# Mutations in a minibinder against the HIN-200 domain of gamma-interferon-inducible protein 16

The target is the HIN-200 domain of gamma-interferon-inducible protein 16 from the Sumatran orangutan, Pongo abelii. The site is a surface of strands and loops, approached by a helical minibinder of 93 residues.

Target sequence: ATPRRSVLQKGPVIVKVLSTTKPFEYETPEMEKKIMFHATVATQTQFFHVKVLNTSLKEKFNGKKIIIISDYLEYDSLLEVNEESTVSEAGPNQKFEVPNKIINRAKETLKIDILHKQASGNIVYGVFTLHKKTVNQKTTIYKIQDDRGKMDVVGTGQCHNIPCEEGDKLQLYCFRLRKKNQMSTLISEMHSFIQIKKKTN

Starting binder sequence: MEEVYRKILRRLRENPDVTEEKFEMFERAFRAFQRKARALVRRGASSEELRELAKRFMRYIWARFGLYLELTDEEYERLEEQLFRDIEELRGQ

Co-folded model of the target and the binder:
Amino acid sequence: ATPRRSVLQKGPVIVKVLSTTKPFEYETPEMEKKIMFHATVATQTQFFHVKVLNTSLKEKFNGKKIIIISDYLEYDSLLEVNEESTVSEAGPNQKFEVPNKIINRAKETLKIDILHKQASGNIVYGVFTLHKKTVNQKTTIYKIQDDRGKMDVVGTGQCHNIPCEEGDKLQLYCFRLRKKNQMSTLISEMHSFIQIKKKTN
Amino acid sequence: MEEVYRKILRRLRENPDVTEEKFEMFERAFRAFQRKARALVRRGASSEELRELAKRFMRYIWARFGLYLELTDEEYERLEEQLFRDIEELRGQ
Repeated sequence: ATPRRSVLQKGPVIVKVLSTTKPFEYETPEMEKKIMFHATVATQTQFFHVKVLNTSLKEKFNGKKIIIISDYLEYDSLLEVNEESTVSEAGPNQKFEVPNKIINRAKETLKIDILHKQASGNIVYGVFTLHKKTVNQKTTIYKIQDDRGKMDVVGTGQCHNIPCEEGDKLQLYCFRLRKKNQMSTLISEMHSFIQIKKKTN
Repeated sequence: MEEVYRKILRRLRENPDVTEEKFEMFERAFRAFQRKARALVRRGASSEELRELAKRFMRYIWARFGLYLELTDEEYERLEEQLFRDIEELRGQ
């Protein structure tokens, strides 16, 4: 189970940073508050969603830089850069272009009807429109909607009661798809994050 | 503390959607709770501090496992109280 769930990758891998989130606080199972951020990076042939668990690296991910990553983990189709990882900036002579095809794929969001067909346990990233928000004591239900369906998104911890209103775009990072009784729901986990993009402009 | 552990673990095992990763996260949380509880007792922490630890643990369980456990608010309160009493018993009273 554990060997199949994560794989240590020695690297190096050279990537261009496409985007990052602001650093945010999350709680570990040990009930400790820690800070992380998400990044999206790409090579000339593919993109990766990255959990960056070492915030001292934030400057290296800024400015859409070209960086070199070693000793990272790979699981759930994403990369984890942690305290054991090495990240350095590429030299000024290292340049490459990320094809628009790859940039566009990195920004794609599966339509909700397709999400309903995905396997339980898949990790989901995407931008969705908020249809309805229900705030409970420790949990917030964000009902998302597109032209092909609706789905509930359950936010806890750092994803609970995010300031937003109907029509806003919710950019979801690292949510887990759960199927129960023929219904699919996106569930927030330890490293999940929601970025709000206002509905106009 | 083993009684609360077994009760929660049983409920998680009854839910087929709970992954091995979720079980591992629960184990980490419970082991951390145990270590913190023993440390507080060794330092002579007040009953208020012990109760706060039990409350923090159960809030974490509710936030991360609540959708899989489907426990009532009363059940959470009973488990929290049981944990508080379990910690106090470590003092050897």

On one side of the site, target Pro29 and Met31 offer nonpolar surface beside the acidic Glu27 and Glu30. On the other, target Val154, Thr156, Ile187, Glu189 and Met190 accompany the basic Arg176, Arg178 and Lys180. The binder meets these surfaces with its second and third helices and the adjoining loops.

All structures and binding effects described here, however plausible, are computed rather than measured. Mutations are always in the binder, and each mutant is built on the running best and compared with it.

Mutant 1. Met25Leu/Trp62Arg gives a predicted gain over the starting design. In helix 2, Met25 rests against target Met190, whereas leucine only grazes target Pro29 and Met190. In helix 3, Arg62 keeps the tryptophan's contact with target Lys138 but not with Gln137. These sparser contacts do not explain the gain. Both mutations are carried forward.

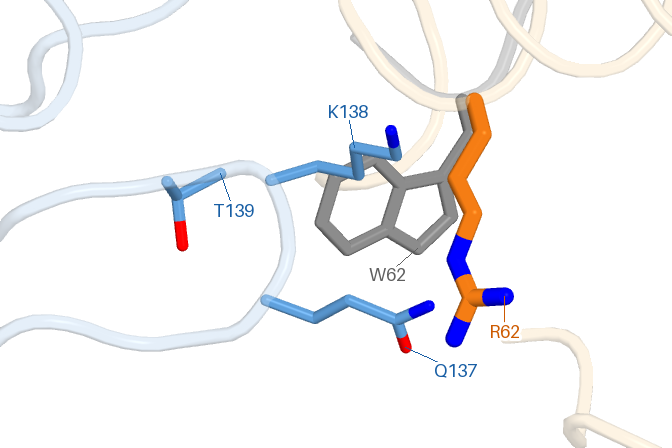
Trp62Arg beside target Gln137, Lys138 and Thr139, with the old side chain in gray, the new one in orange and target residues in blue. Dashes in these pictures mark polar contacts in a single prediction; the text counts only contacts that most of the models share.

Mutant 2. Asp17Arg/Glu24Trp is predicted to be strongly deleterious. The binder's loop residue Asp17 forms salt bridges with target Arg178 and Lys180, while arginine instead hydrogen-bonds to target Ser120. Position 24 has no stable contact in either form, so charge reversal beside a basic patch is the likelier cause. The running best stands.

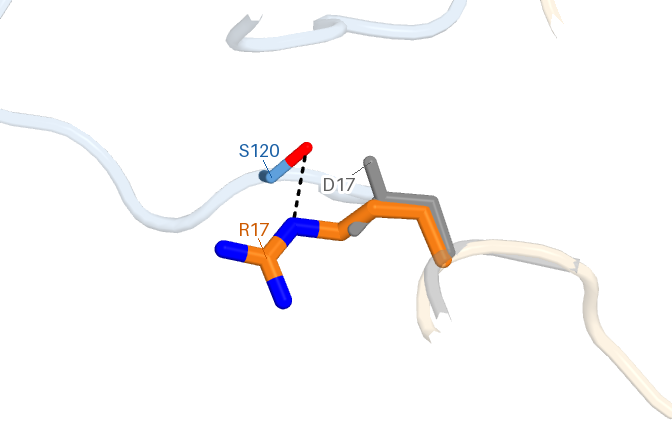
Asp17Arg with target Ser120, the old binder superposed on the new pose.

Mutant 3. Glu20Ala/Arg62Asn is predicted to be neutral and is not kept. Position 20, in helix 2, makes no lasting contact before or after, and Asn62 lies against target Lys138 as arginine does. This suggests that position 62 does not need a positive charge.

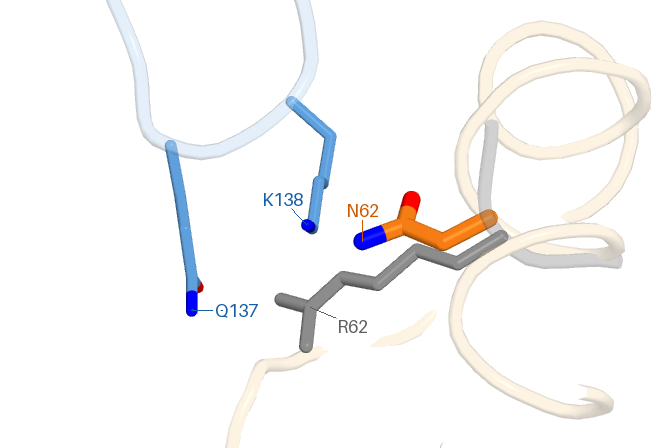
Arg62Asn near target Gln137 and Lys138.

Mutant 4. With Tyr5Arg/Ala63Arg the modelled interface deteriorates, and the pair is dropped. Position 5, in helix 1, stays off the target. Arg63 gains a salt bridge to target Glu27 and still touches target Thr156, but loses the backbone hydrogen bond that Ala63 makes there. Binder Arg56 and Arg64 also lose hydrogen bonds, so the larger side chain may unseat helix 3.

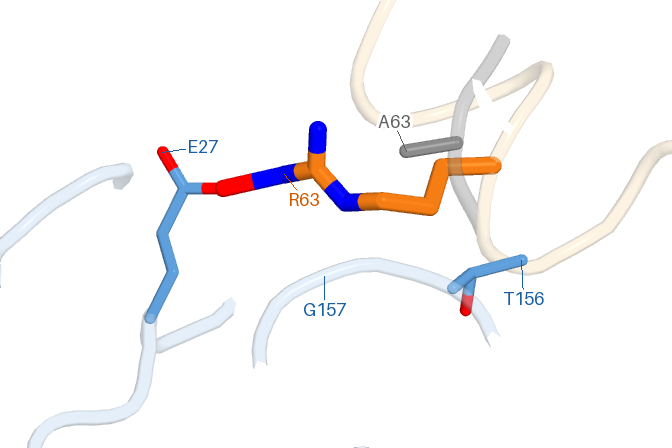
Ala63Arg with target Glu27, Thr156 and Gly157.

Mutant 5. Asn15Gln/Glu20Ala is predicted to be beneficial. In the binder loop, Asn15 scarcely reaches target Lys180, whereas glutamine, one methylene longer, hydrogen-bonds to it. Ala20 brushes target Thr2, and binder Tyr68 settles against target Arg178. Since Glu20Ala also appears in the neutral mutant 3, the added reach is a plausible explanation, though it is not tested alone. This becomes the running best.

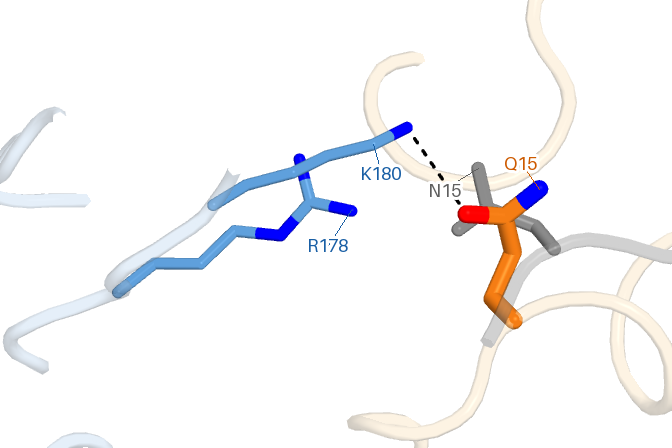
Asn15Gln beside target Arg178 and Lys180.

Mutant 6. Arg56Lys/Arg64Asn brings a predicted loss and is set aside. Lys56 still touches target Met31 but lacks the arginine's hydrogen bond to its backbone. Arg64 hydrogen-bonds to target Thr156 and Gln158, while the shorter asparagine only skims target Glu189 and Met190. Either change in helix 3 could be responsible.

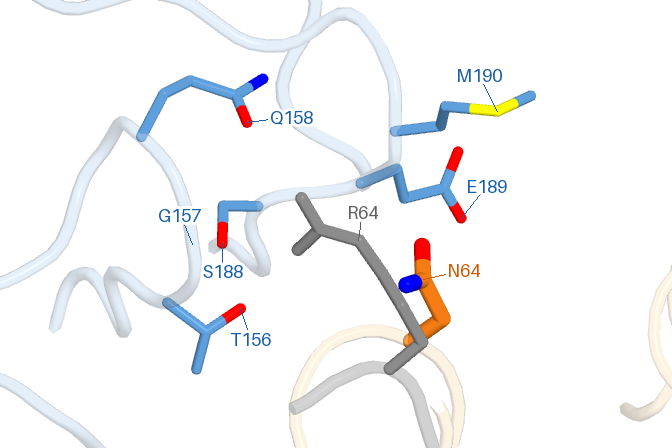
Arg64Asn among target Thr156, Gln158, Glu189 and Met190.

Mutant 7. Ala29Leu/Tyr60Glu is predicted to be very harmful and is discarded. In the running best, Ala29 sits against target Pro29, and Tyr60 lies across target Glu27, Thr28 and Pro29. The mutant cannot be placed reliably, so its contacts are unknown. Leucine may crowd a close fit, and glutamate replaces an aromatic ring with negative charge near an acidic stretch.

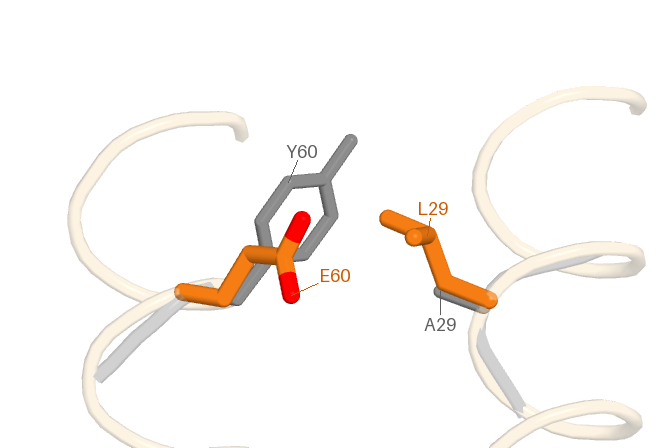
Tyr60Glu and Ala29Leu, with the old binder superposed on the new pose and no target residue near enough to draw.

Mutant 8. Arg28Tyr/Tyr68Trp is predicted to be deleterious, leaving the running best unchanged. Tyr28 touches target Ala1, Pro29 and Glu30, but a hydrogen bond replaces the arginine's salt bridge to that glutamate. Trp68 keeps target Arg178 and adds Ile187. Meanwhile, binder Ala29 leaves target Pro29 and binder Leu67 leaves target Val154, suggesting that the new rings displace their neighbours.

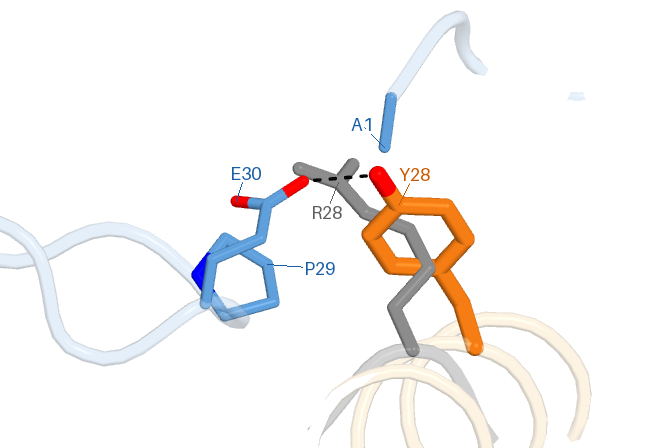
Arg28Tyr with target Ala1, Pro29 and Glu30.

Mutant 9. A large predicted loss follows from Arg28Asn/Ala32Thr, and neither mutation is retained. Beforehand, Arg28 leans on target Pro29 and pairs with target Glu30, which Ala32 also touches. No dependable bound arrangement emerges for the mutant. Asparagine cannot supply the charge, and the branched threonine may fit poorly in the alanine's place.

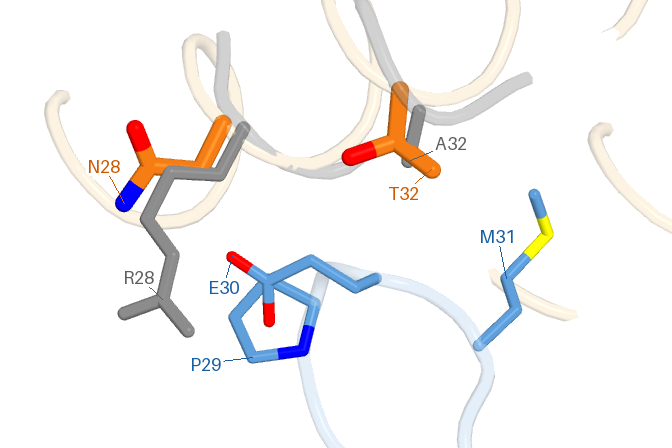
Ala32Thr and Arg28Asn near target Pro29, Glu30 and Met31.

Mutant 10. With Asp17Gln/Arg62Trp the modelled interface deteriorates sharply, so the running best stands. Gln17 stays against target Arg178 without the salt bridge, Trp62 maintains contact with target Lys138, and binder Arg56 parts from target Met31. Removing the loop's charge probably matters, but the return of Trp62 also undoes part of mutant 1.

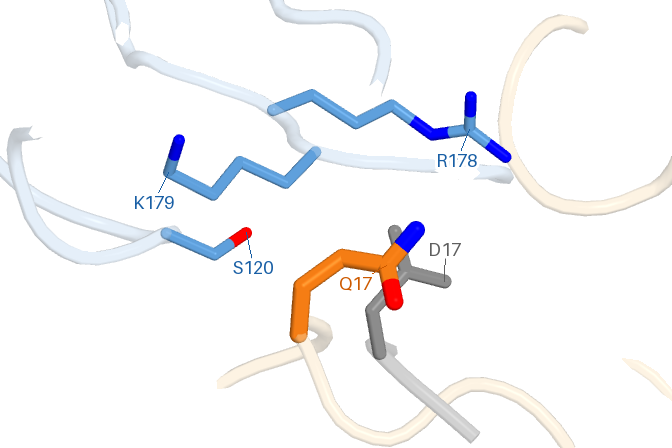
Asp17Gln with target Ser120, Arg178 and Lys179.

Mutant 11. Asp17Arg/Lys22Tyr is predicted to be severely harmful and is not adopted. Arg17 makes a backbone hydrogen bond to target Arg178 but forfeits the salt bridge and brings positive charge close to target Lys180. Tyr22 hydrogen-bonds to target Glu189, which the lysine only grazes. Together with mutants 2 and 10, this points to a preference for an acid at position 17.

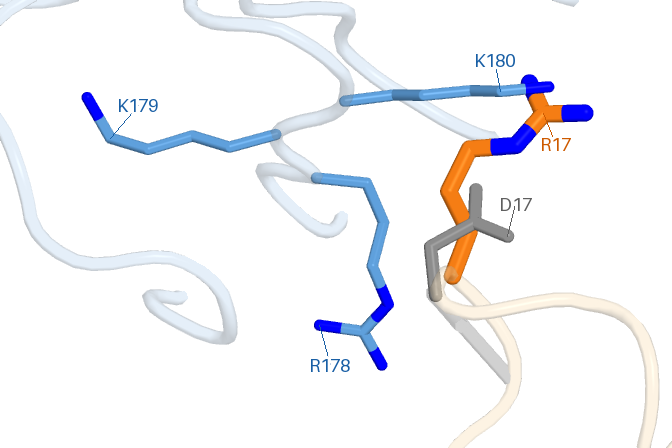
Asp17Arg with target Arg178, Lys179 and Lys180, the old binder superposed on the new pose.

Mutant 12. Arg64Asn/Glu89Ala produces a predicted loss and is dropped. Asn64 again gives up the hydrogen bonds to target Thr156 and Gln158, retaining only a glancing contact with target Met190. Position 89, in helix 4, has no stable contact either way. The parallel with mutant 6 makes Arg64Asn the likelier cause.

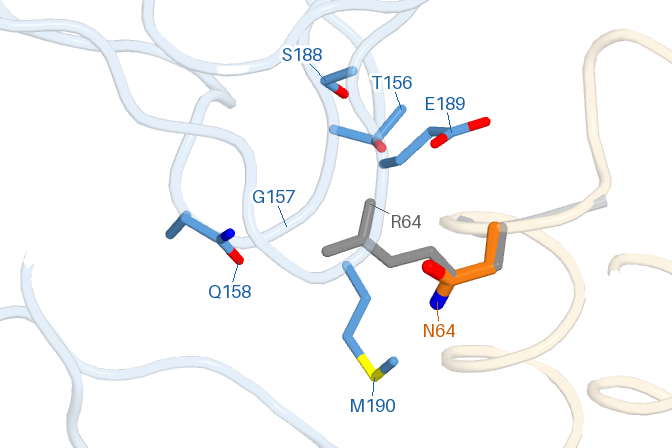
Arg64Asn beside target Thr156 to Gln158 and Ser188 to Met190.

Mutant 13. Tyr60Gln/Arg64Asp is predicted to be highly deleterious and is rejected. Gln60 hydrogen-bonds to the backbone of target Pro29 and touches target Met31, replacing the ring's broad contact with target Glu27 to Pro29. Asp64 holds none of the arginine's contacts, and binder Lys36 and Arg56 both release target Met31. Lost aromatic packing and an acid near target Glu189 may both contribute.

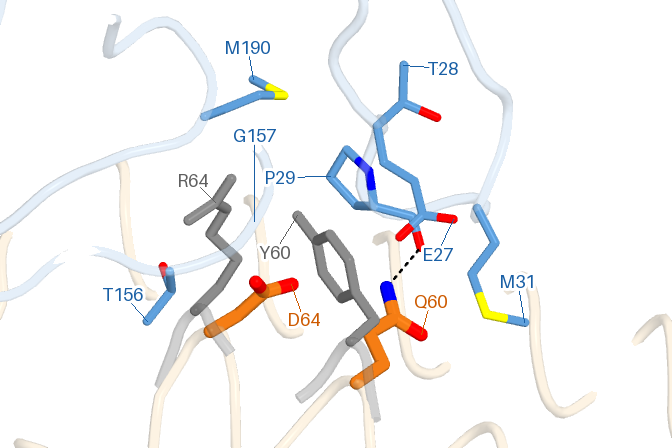
Tyr60Gln and Arg64Asp with target Glu27, Thr28, Pro29, Met31, Thr156, Gly157 and Met190.

Mutant 14. Arg62Glu/Arg64Ser is predicted to be harmless, but offers no gain and is not kept. Glu62 remains against target Lys138, while Ser64 loses the arginine's contacts. Those contacts are therefore not indispensable, and their loss cannot fully explain mutants 6 and 12. An acid near target Lys138 might compensate, although no salt bridge appears.

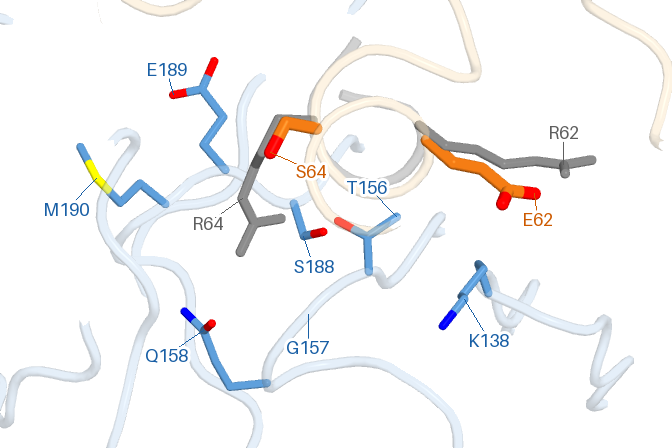
Arg64Ser and Arg62Glu with target Lys138, Thr156 to Gln158 and Ser188 to Met190.

Mutant 15. Pro16Asp/Lys55Arg leaves the modelled interface about as favorable as before and is not carried forward. Unlike the proline, Asp16 engages target Lys180 through a salt bridge, but binder Glu70 loses its own bridge to that lysine. The exchange may simply cancel out. Position 55, in helix 3, stays clear of the target.

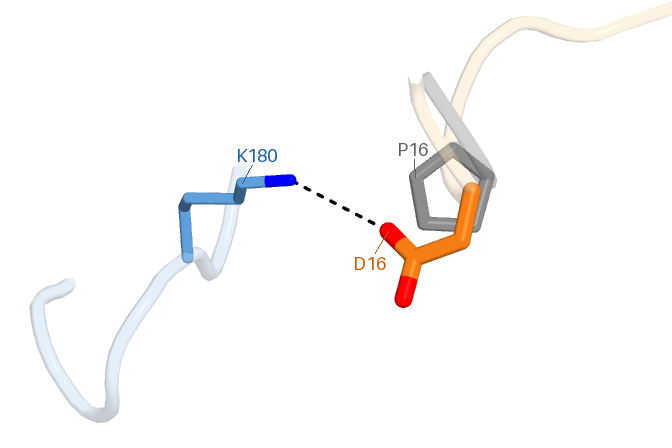
Pro16Asp beside target Lys180.

Mutant 16. With Leu25Ile/Leu67Gln the modelled interface improves. Ile25 rests on target Pro29, which leucine only brushes. Gln67 preserves the leucine's packing against target Val154 and Ile187 and adds a backbone hydrogen bond to target Arg178. Binder Arg64 trades its bond to target Gln158 for one to the backbone of target Glu189. Closer seating of either helix could explain the gain, and both mutations join the running best.

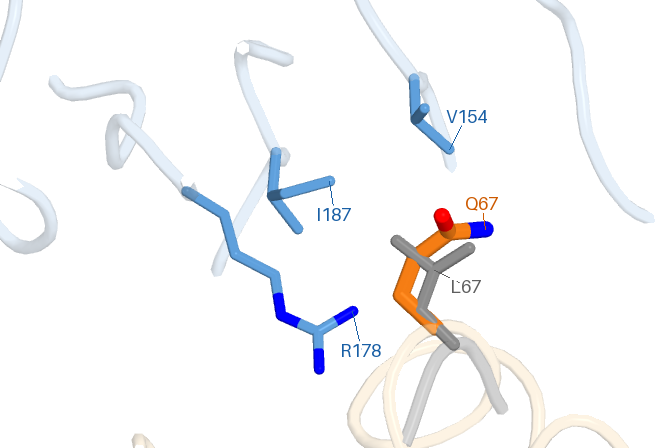
Leu67Gln with target Val154, Arg178 and Ile187.

Mutant 17. Ala39Ser/Gln67Leu is predicted to be harmful and is not retained. Position 39, in helix 2, has no stable contact in either form. Leu67 keeps the packing against target Val154 and Ile187 and even the backbone bond to target Arg178, so local contacts do not explain the result. Elsewhere, hydrogen bonds from binder Gln15 to target Arg178 and from binder Arg64 to target Glu189 disappear, hinting at an indirect effect.

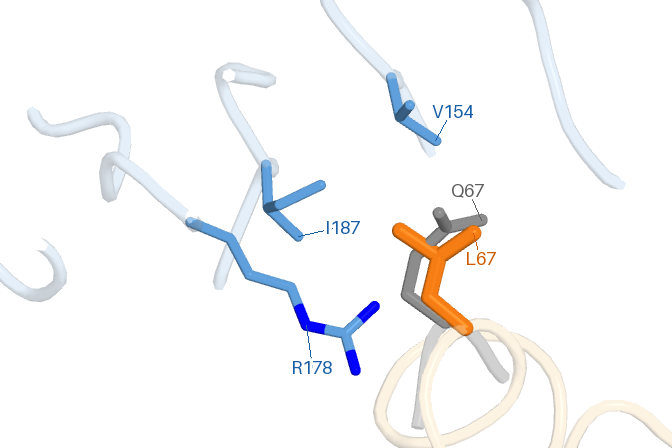
Gln67Leu with target Val154, Arg178 and Ile187.

Mutant 18. Arg28Tyr/Tyr60Asp gives a large predicted loss and is discarded. It removes both the arginine that pairs with target Glu30 and the ring that covers target Glu27 to Pro29, and the binder's placement becomes too uncertain to assign new contacts. As in mutant 7, an acid at position 60 may be repelled by this stretch.

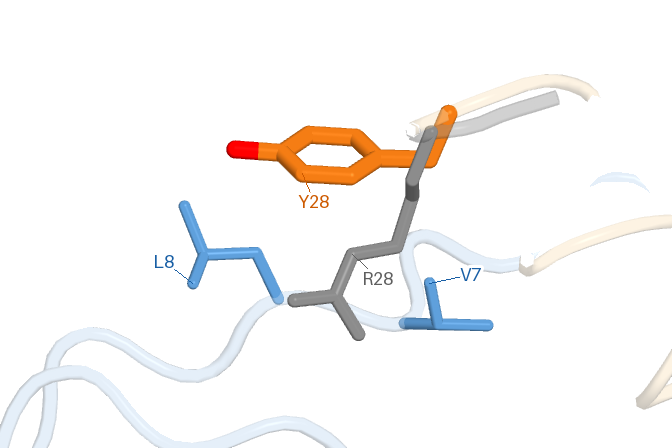
Arg28Tyr with target Val7 and Leu8, the old binder superposed on the new pose.

The best design overall is mutant 16, which differs from the start by Asn15Gln/Glu20Ala/Met25Ile/Trp62Arg/Leu67Gln. It represents a large predicted gain, and its interface is modelled with confidence.

Final binder sequence: MEEVYRKILRRLREQPDVTAEKFEIFERAFRAFQRKARALVRRGASSEELRELAKRFMRYIRARFGQYLELTDEEYERLEEQLFRDIEELRGQ

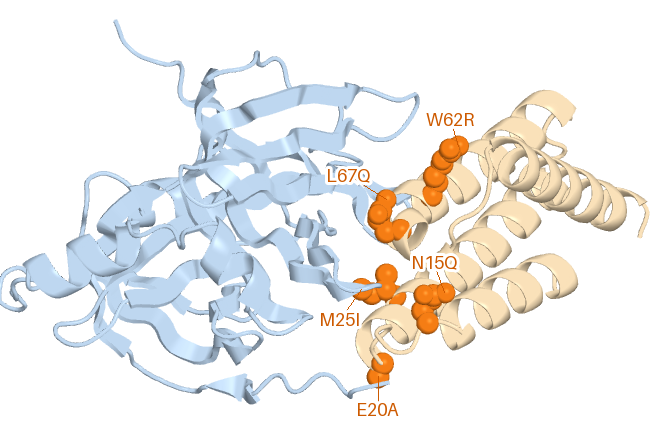
The final complex, with the target in pale blue, the binder in pale orange and side chains that differ from the start as orange spheres.

Along target Glu27 to Met31, the predictions favor a binder with an aromatic ring at position 60, arginines at 28 and 56, and small residues at 29 and 32. Facing target Arg178 and Lys180, they favor aspartate at 17, glutamine at 15 and an acidic partner for the lysine, supplied here by binder Glu70. Between these regions, the favored design has Ile25 on target Pro29, Ala63 and Arg64 hydrogen-bonded to target Thr156, and Gln67 across target Val154 and Ile187. Binder position 62 accepts varied polar side chains, and serine at 64 is tolerated alongside Glu62.

The predictions disfavor removing or reversing the charge at binder position 17, replacing the ring at 60 with an acid or amide, losing the positive charge at 28, placing asparagine or aspartate at 64, and enlarging the alanines that sit against the target. Because every mutant carries paired mutations, these preferences for single positions remain inferences.